Fitting a minibinder to an RsbRD N-terminal domain protein

The surface that this binder covers is formed by several helices and neighbouring loops, drawn together from distant parts of the target's chain. The target is the RsbT co-antagonist protein RsbRD N-terminal domain-containing protein from Syntrophobacteraceae, and the sequence shown may be a single domain of it. All structures and effects on binding described here come from computer prediction, not from experiment.

The target sequence is: MAFEDQLSANRSKILKKWFQAIADTYSPETARFLKKEKDPFANPVGNSILEGIEGIYDALFEEIDAAKVSPFLDQVIRVRAVQEFKPSEALVFIFLLKEVIREALSESIDVFPEAFQRMEGKIDELALISFNIYMECREKLYQLRVDEIKNRTARLLQRADFIWETYLKEKEPQEDS

The starting design, a minibinder of 67 residues, is: SSQFIRTLETFLVLSEVFRQFIRKKGPGVTEEEKEELVKGFVKIAKLVDPKIDKDEAEEVAKEIVNQ

Predicted structure:
Amino acid sequence: MAFEDQLSANRSKILKKWFQAIADTYSPETARFLKKEKDPFANPVGNSILEGIEGIYDALFEEIDAAKVSPFLDQVIRVRAVQEFKPSEALVFIFLLKEVIREALSESIDVFPEAFQRMEGKIDELALISFNIYMECREKLYQLRVDEIKNRTARLLQRADFIWETYLKEKEPQEDS
Amino acid sequence: SSQFIRTLETFLVLSEVFRQFIRKKGPGVTEEEKEELVKGFVKIAKLVDPKIDKDEAEEVAKEIVNQ
Repeated sequence: MAFEDQLSANRSKILKKWFQAIADTYSPETARFLKKEKDPFANPVGNSILEGIEGIYDALFEEIDAAKVSPFLDQVIRVRAVQEFKPSEALVFIFLLKEVIREALSESIDVFPEAFQRMEGKIDELALISFNIYMECREKLYQLRVDEIKNRTARLLQRADFIWETYLKEKEPQEDS
Repeated sequence: SSQFIRTLETFLVLSEVFRQFIRKKGPGVTEEEKEELVKGFVKIAKLVDPKIDKDEAEEVAKEIVNQ
């Protein structure tokens, strides 16, 4: 059975373990919530992560197409970008898949090492795409910070202008000519 | 960075996740389902950042589900 057939046959098992590994990168309380709350209406975030990794996993069976895979990567990355993760911590979930697959398919990897190497190459490509998506997510958040600073600066400049205008009027000669 | 900005960042991201979820479900999200979404939003917001005010998170969530 070819390596890709083993990947497909073990999809549910690998995705379950991958989701658990992703959840375990969060605080213990958040990890428990993500793993235990199965109702999508009670846990849209966990649902978003699950749908995202399903789409990412399925992309491994084709040549990587950034436009097709980016929505699924975004579903996972945006949730991680709001955490106080370092960039490496926010993106590590991609590389967790390598370890999950290695543990699940060790015999198939021994028989088909070059197929596993090709799959690792695809995961590395996904990591590069993920870096771009992470940077886009962070830019939106940084723009929010920039806009807040601009609003505060504009208020300060308005107050400074008012103070200068008042000061200059008080400095004008007050004699009735 | 200030807690105000961190709260806005959290609300921005979670709002987009919840809006996308609601959009995918389509029309006909029930009032009971809206209540579950509001509770879920508040819960995950507090898990992301315990300093987030519960009442603010609830108001943001109610706006999202009633769009």

Each candidate applies one or more mutations to the running best and is compared with it. At first the running best is the starting design, which the prediction cannot place on the target with confidence.

What does Phe18→Leu, in the binder's first helix, do? This candidate is inferior by the score. An aromatic ring gives way to a smaller, branched side chain, but neither version settles into a reliable position on the target, so contacts cannot explain the difference. The starting design remains the running best.

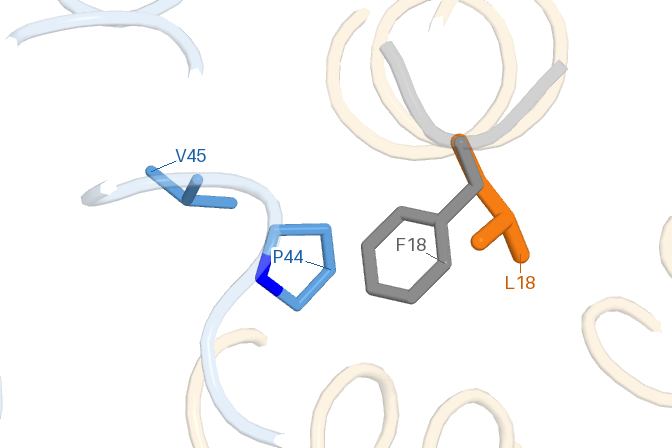
Phe18→Leu is shown with target Pro44 and Val45, the old side chain in gray, the new one in orange and the target's residues in blue. Dashes in these pictures mark polar contacts in a single prediction; the text goes by what most predictions agree on, which may be fewer bonds.

How does the binder fare with Val48→Phe in its second helix? The mutation is predicted to strengthen binding greatly. Where the placement was uncertain, the new ring now rests against target Val79, Val82 and Gln83, at the point where a helix runs into a loop. Phenylalanine reaches farther than valine and offers a broader nonpolar face, which probably lets it anchor the binder on this largely hydrophobic patch. The candidate becomes the running best.

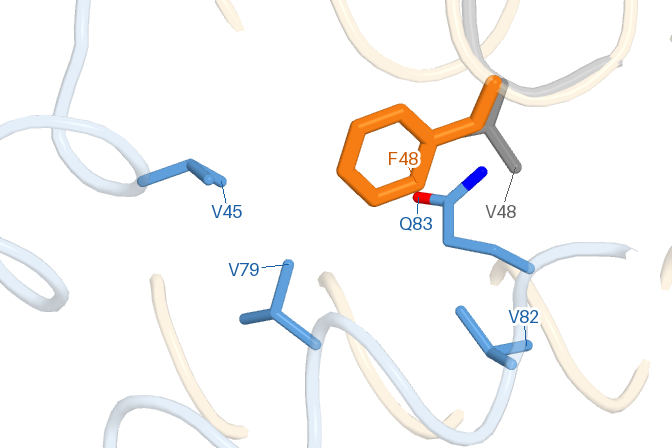
Val48→Phe is shown with target Val45, Val79, Val82 and Gln83.

What follows when Glu36→Lys reverses a charge on the second helix? The result is far superior by the score. The old glutamate lies against target Phe41 but holds its negative charge close to that of target Asp39. Lysine keeps the contact with the ring and forms a salt bridge with the aspartate, while elsewhere binder Glu9 comes to touch target Leu144. Replacing a repulsion with an attraction is the likely reason for so large a change, and Lys36 is carried forward.

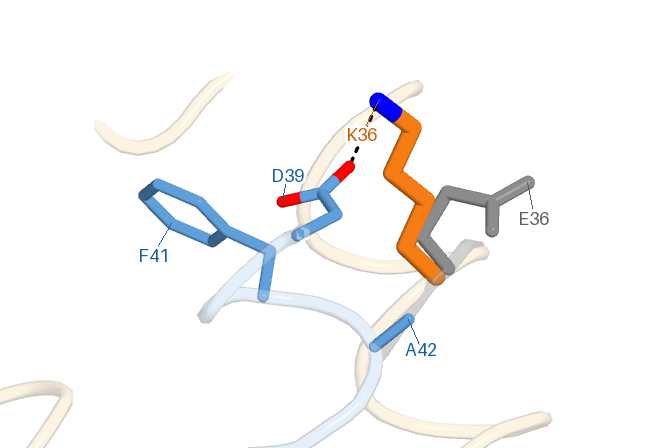
Glu36→Lys appears beside target Asp39, Phe41 and Ala42.

Does it matter if Glu33→Gln removes a negative charge one turn earlier on that helix? Predicted binding stays about the same. Both side chains lie against target Phe41, and binder Val29 picks up a contact with that ring too. Unlike the glutamate at binder position 36, this one shows no close approach to a like charge, so there may be little repulsion to relieve. The mutation is not kept.

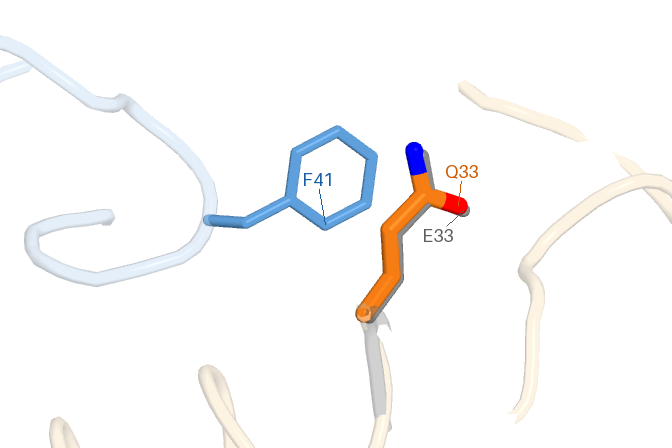
Glu33→Gln is drawn with target Phe41.

What comes of Phe21→His, an exchange of rings in the first helix? It is predicted to weaken binding. Phenylalanine nestles among target Pro40, Phe41, Pro44 and Asn47. Histidine loses the Asn47 contact, keeps the others and makes a hydrogen bond to the backbone of Pro40. A further hydrogen bond links the backbones of binder Leu37 and target Phe41. These bonds apparently do not make up for setting a smaller, more polar ring among prolines and a phenylalanine, and the binder keeps Phe21.

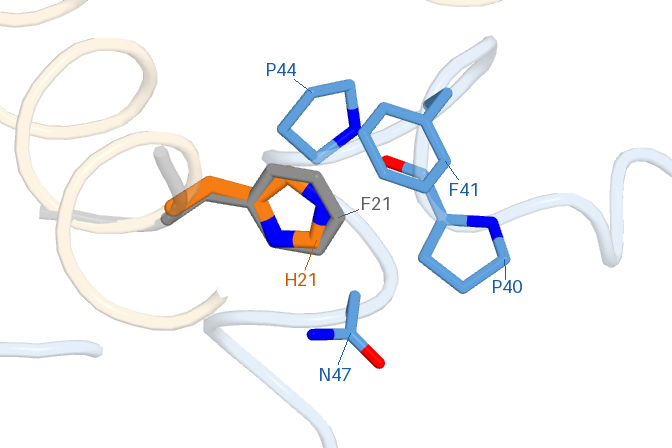
Phe21→His is shown among target Pro40, Phe41, Pro44 and Asn47.

What happens when the first helix takes Thr10→Ile, Leu12→Tyr and Gln20→Asp together? The combination is superior by the score. Binder position 10 only grazes target Val82, before and after. Leucine at position 12 hardly reaches target Leu141, whereas the longer tyrosine lies against target Lys140 and Leu144. Glutamine at position 20 brushes target Gln75 and Arg78, and the aspartate replacing it forms a salt bridge with that arginine.

Elsewhere, binder Arg6 gains a hydrogen bond to the backbone of target Val82, binder Glu16 gives up its own salt bridge with target Arg78, and binder Glu9 leaves target Leu144. The tyrosine's packing and the rearranged charge pair are both plausible contributors, but neither is tested alone. All three mutations enter the running best.

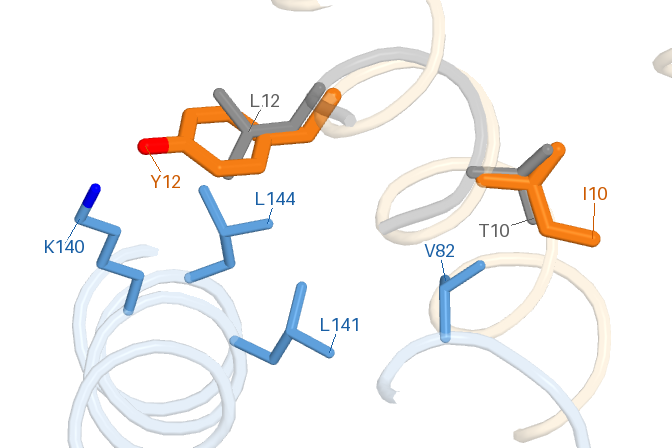
Leu12→Tyr and Thr10→Ile are shown with target Val82, Lys140, Leu141 and Leu144.

How does Leu37→Phe in the second helix compare? It is about level by the score. Leucine sits against target Phe41, while the bulkier phenylalanine only skims it, a reminder that nearby aromatic rings need not stack. Binder Phe48, which in the running best now touches target Thr30, trades that contact for target Val82. Leu37 stays.

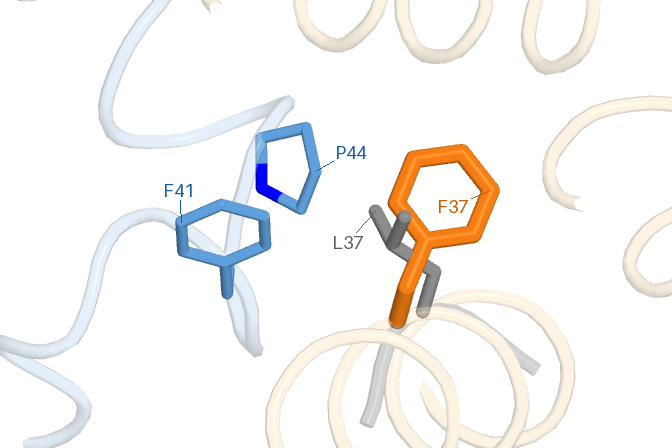
Leu37→Phe appears with target Phe41 and Pro44.

What is the effect of Ile44→Thr, which puts a smaller, polar side chain on the second helix? Predicted binding is essentially unchanged. Isoleucine touches target Phe33 and Val45, and threonine retains only Val45. Binder Phe48 again shifts from target Thr30 to Val82. The reach from position 44 to target Phe33 seems dispensable, though with nothing gained the running best stands.

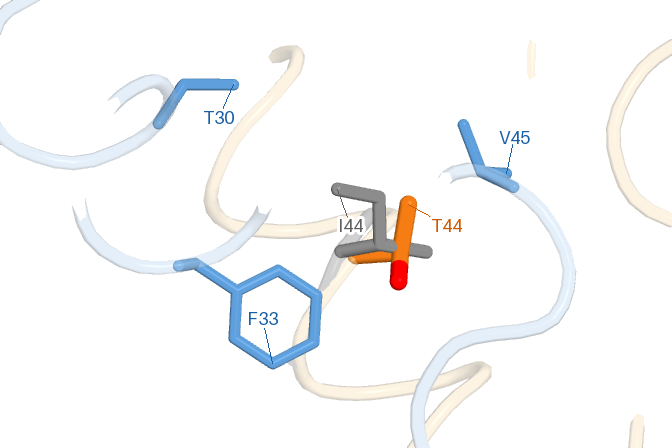
Ile44→Thr is drawn with target Thr30, Phe33 and Val45.

What if Lys36→Phe places an aromatic ring on the second helix? The candidate is inferior by the score. Phenylalanine still lies against target Phe41, but the salt bridge with target Asp39 is gone, and binder Phe48 moves from target Thr30 to Val82. Glutamate, lysine and phenylalanine at position 36 all touch the same target ring, so the positive charge is probably what sets lysine apart. It is retained.

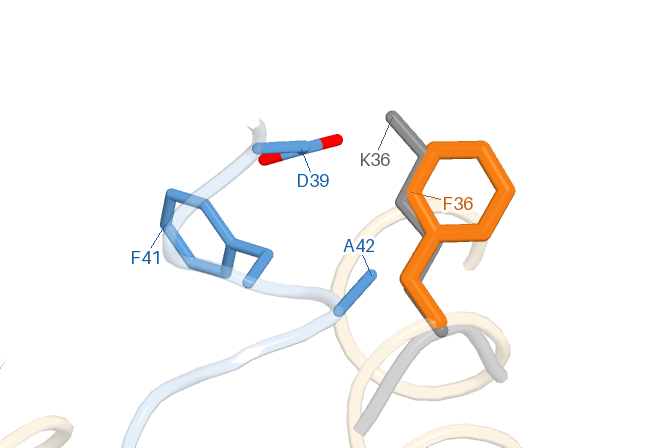
Lys36→Phe is shown beside target Asp39, Phe41 and Ala42.

Does Arg6→Lys, near the start of the first helix, make a difference? The two designs are roughly equal by the score. Arginine forms a salt bridge with target Glu84 and a hydrogen bond to the backbone of target Val82. Lysine loses the hydrogen bond but lies along Glu84 and preserves the bridge, suggesting that either positive side chain serves here. Arg6 remains.

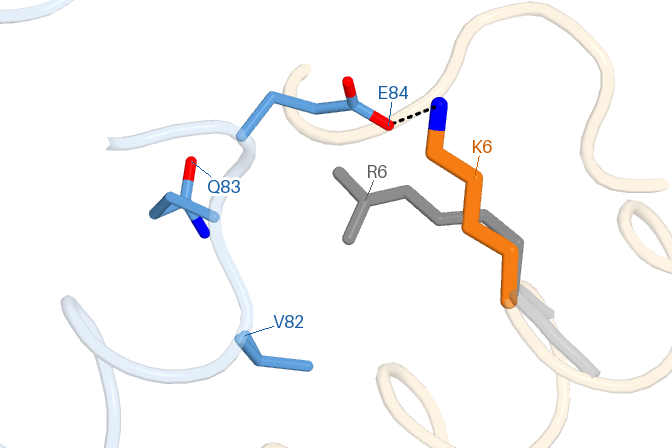
Arg6→Lys appears with target Val82, Gln83 and Glu84.

Where do Phe4→Glu and Phe18→Tyr in the first helix, joined by Ile44→Thr in the second, leave the design? Its predicted binding hardly moves. Binder position 4 exchanges packing against target Glu148 for a glancing contact with target Arg152. Tyrosine at position 18 rests on target Pro44 just as phenylalanine does, and threonine at position 44 again holds target Val45 but not Phe33. Binder Val17 also parts from target Arg78, and binder Phe48 from target Thr30. The interface seems able to absorb these losses, and none of the mutations is adopted.

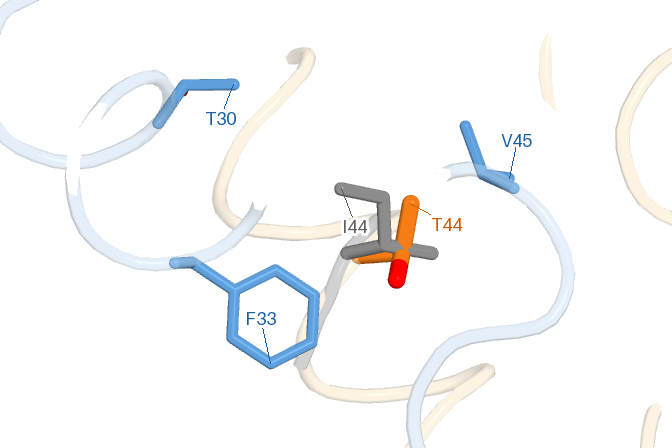
Ile44→Thr from this candidate is shown with target Thr30, Phe33 and Val45.

What results from Ile5→Leu in the first helix with Glu33→Met and Phe48→Ser in the second? Together they are predicted to weaken binding. Binder position 5 still meets target Arg145 and Glu148, and position 33 still meets target Phe41. At position 48, however, a ring spanning target Thr30, Val79 and Gln83 becomes a small polar group that scarcely reaches Gln83.

New contacts from binder Phe4, Leu8 and Glu9 to target Arg152, Glu148 and Arg145, respectively, do not rescue the candidate. Loss of the ring is the likeliest cause, given the earlier effect of Val48→Phe alone, although this combination does not isolate it. The running best is unchanged.

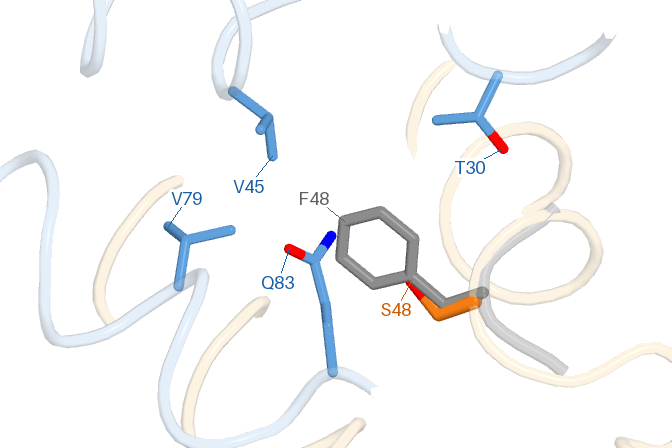
Phe48→Ser is drawn with target Thr30, Val45, Val79 and Gln83.

How does the design respond to Ile5→Trp in the first helix? It comes out about even by the score. Tryptophan keeps isoleucine's contacts with target Arg145 and Glu148 and extends to target Ile149. Binder Phe4 and Ile10 settle against target Arg152 and Val82, respectively, and binder Glu9 gains a salt bridge with target Arg138. The contacts do not explain why these additions bring no advantage. Ile5 stays in place.

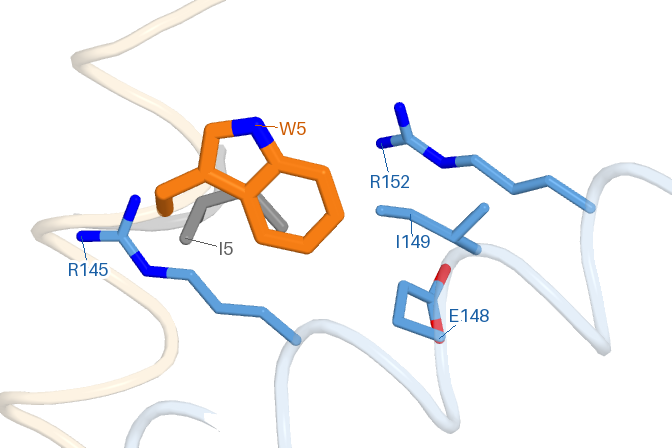
Ile5→Trp is shown with target Arg145, Glu148, Ile149 and Arg152.

What does Ile44→Val do by trimming one carbon from a side chain of the second helix? It leaves predicted binding much as it was. Like threonine, valine keeps target Val45 and loses target Phe33, while binder Phe48 swaps target Thr30 for Val82. All three side chains branch next to the backbone, and that shared shape may be enough here. The running best keeps isoleucine.

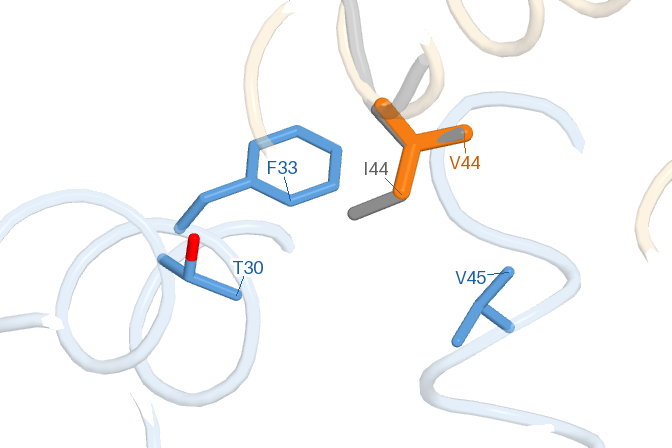
Ile44→Val appears beside target Thr30, Phe33 and Val45.

How do Phe21→Thr and Lys24→His in the first helix fare with Ile44→Ser in the second? This candidate is far inferior by the score. Threonine at position 21 still touches target Pro40, Phe41 and Pro44 but no longer Asn47. At position 24, a salt bridge with target Glu51 becomes a hydrogen bond. Serine at position 44 only brushes target Phe33, Pro44 and Val45, where isoleucine sits against Phe33 and Val45.

The changes spread: binder Val17 loses target Val45, and binder Leu47 and Phe48 both lose target Thr30, though Phe48 gains target Val45 and Val82. Thinner hydrophobic packing and a lost charge pair probably add up, but the share of each mutation is unknown. All three are set aside.

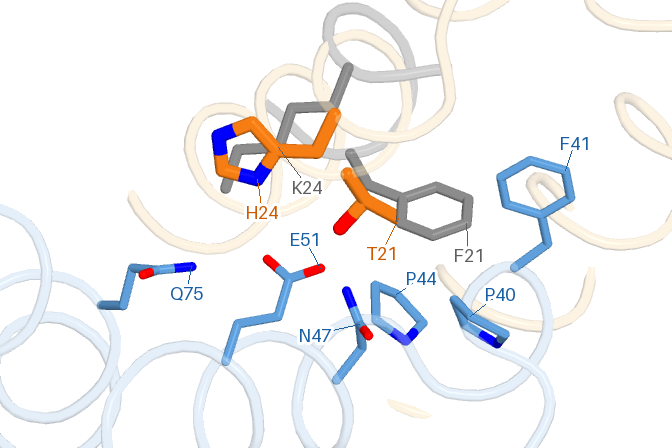
Phe21→Thr and Lys24→His are shown with target Pro40, Phe41, Pro44, Asn47, Glu51 and Gln75.

What about Lys24→Arg on its own in the first helix? No real change in binding is predicted. Both side chains are long and positive, and both form a salt bridge with target Glu51, which presumably makes them interchangeable. The binder keeps Lys24.

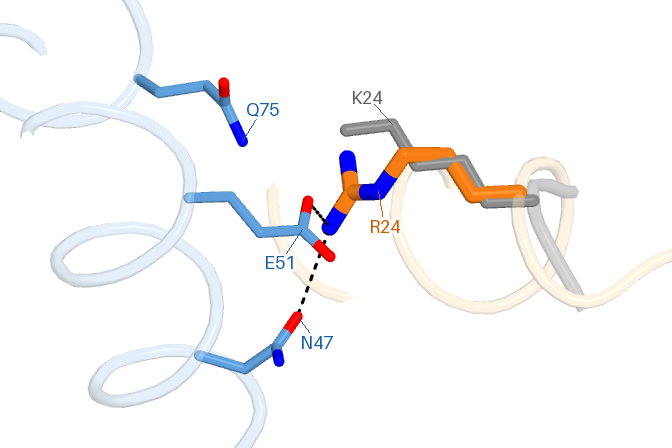
Lys24→Arg is drawn with target Asn47, Glu51 and Gln75.

How does Glu33→Gln in the second helix behave now that the binder carries Ile10, Tyr12 and Asp20? It is again about level by the score. Glutamine lies against target Phe41 as glutamate does, so the charge at this position appears to matter little in either setting. The mutation is not carried forward.

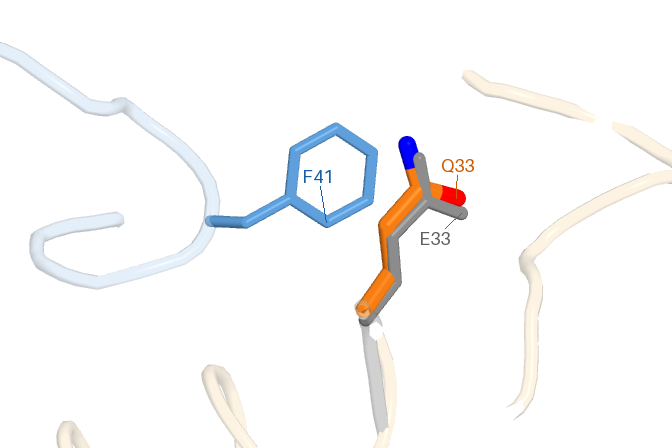
Glu33→Gln is shown next to target Phe41.

The best design overall is the candidate that adds Thr10→Ile, Leu12→Tyr and Gln20→Asp to Val48→Phe and Glu36→Lys. It is far superior to the starting design by the score, and its interface is predicted with confidence.

Its sequence is: SSQFIRTLEIFYVLSEVFRDFIRKKGPGVTEEEKEKLVKGFVKIAKLFDPKIDKDEAEEVAKEIVNQ

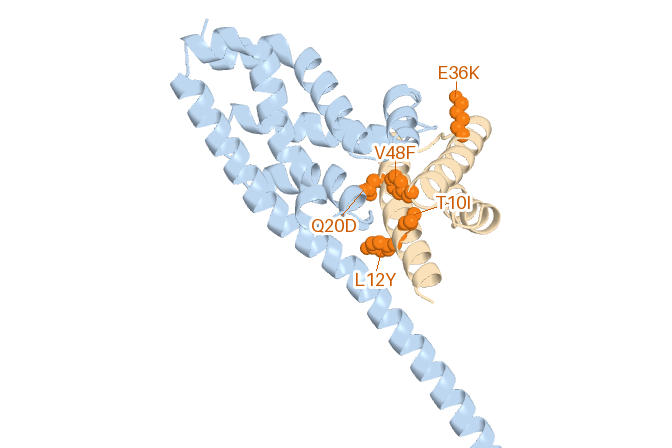
The whole final complex is shown with the target in pale blue, the binder in pale orange and the side chains that differ from the start as orange spheres.

For this target, the predictions favor two aromatic anchors and a well-placed positive charge. Binder Phe48 covers target Thr30, Val79 and Gln83, binder Phe21 fits among target Pro40, Phe41, Pro44 and Asn47, and binder Lys36 pairs with target Asp39. Around them, either lysine or arginine suits binder positions 6 and 24, opposite target Glu84 and Glu51. Binder Tyr12 against target Lys140 and Leu144, and binder Asp20 against target Arg78, are favored as part of a group with Ile10. Binder position 44 accepts isoleucine, valine or threonine against target Val45.

The predictions argue against a small side chain at binder position 48, histidine at 21, and an acidic or aromatic residue in place of lysine at 36. They also disfavor making positions 21 and 44 small and polar while giving up the salt bridge at 24. Extra bulk at binder positions 5 and 37 brings no predicted benefit, so large rings are best spent on the nonpolar patches facing positions 21 and 48.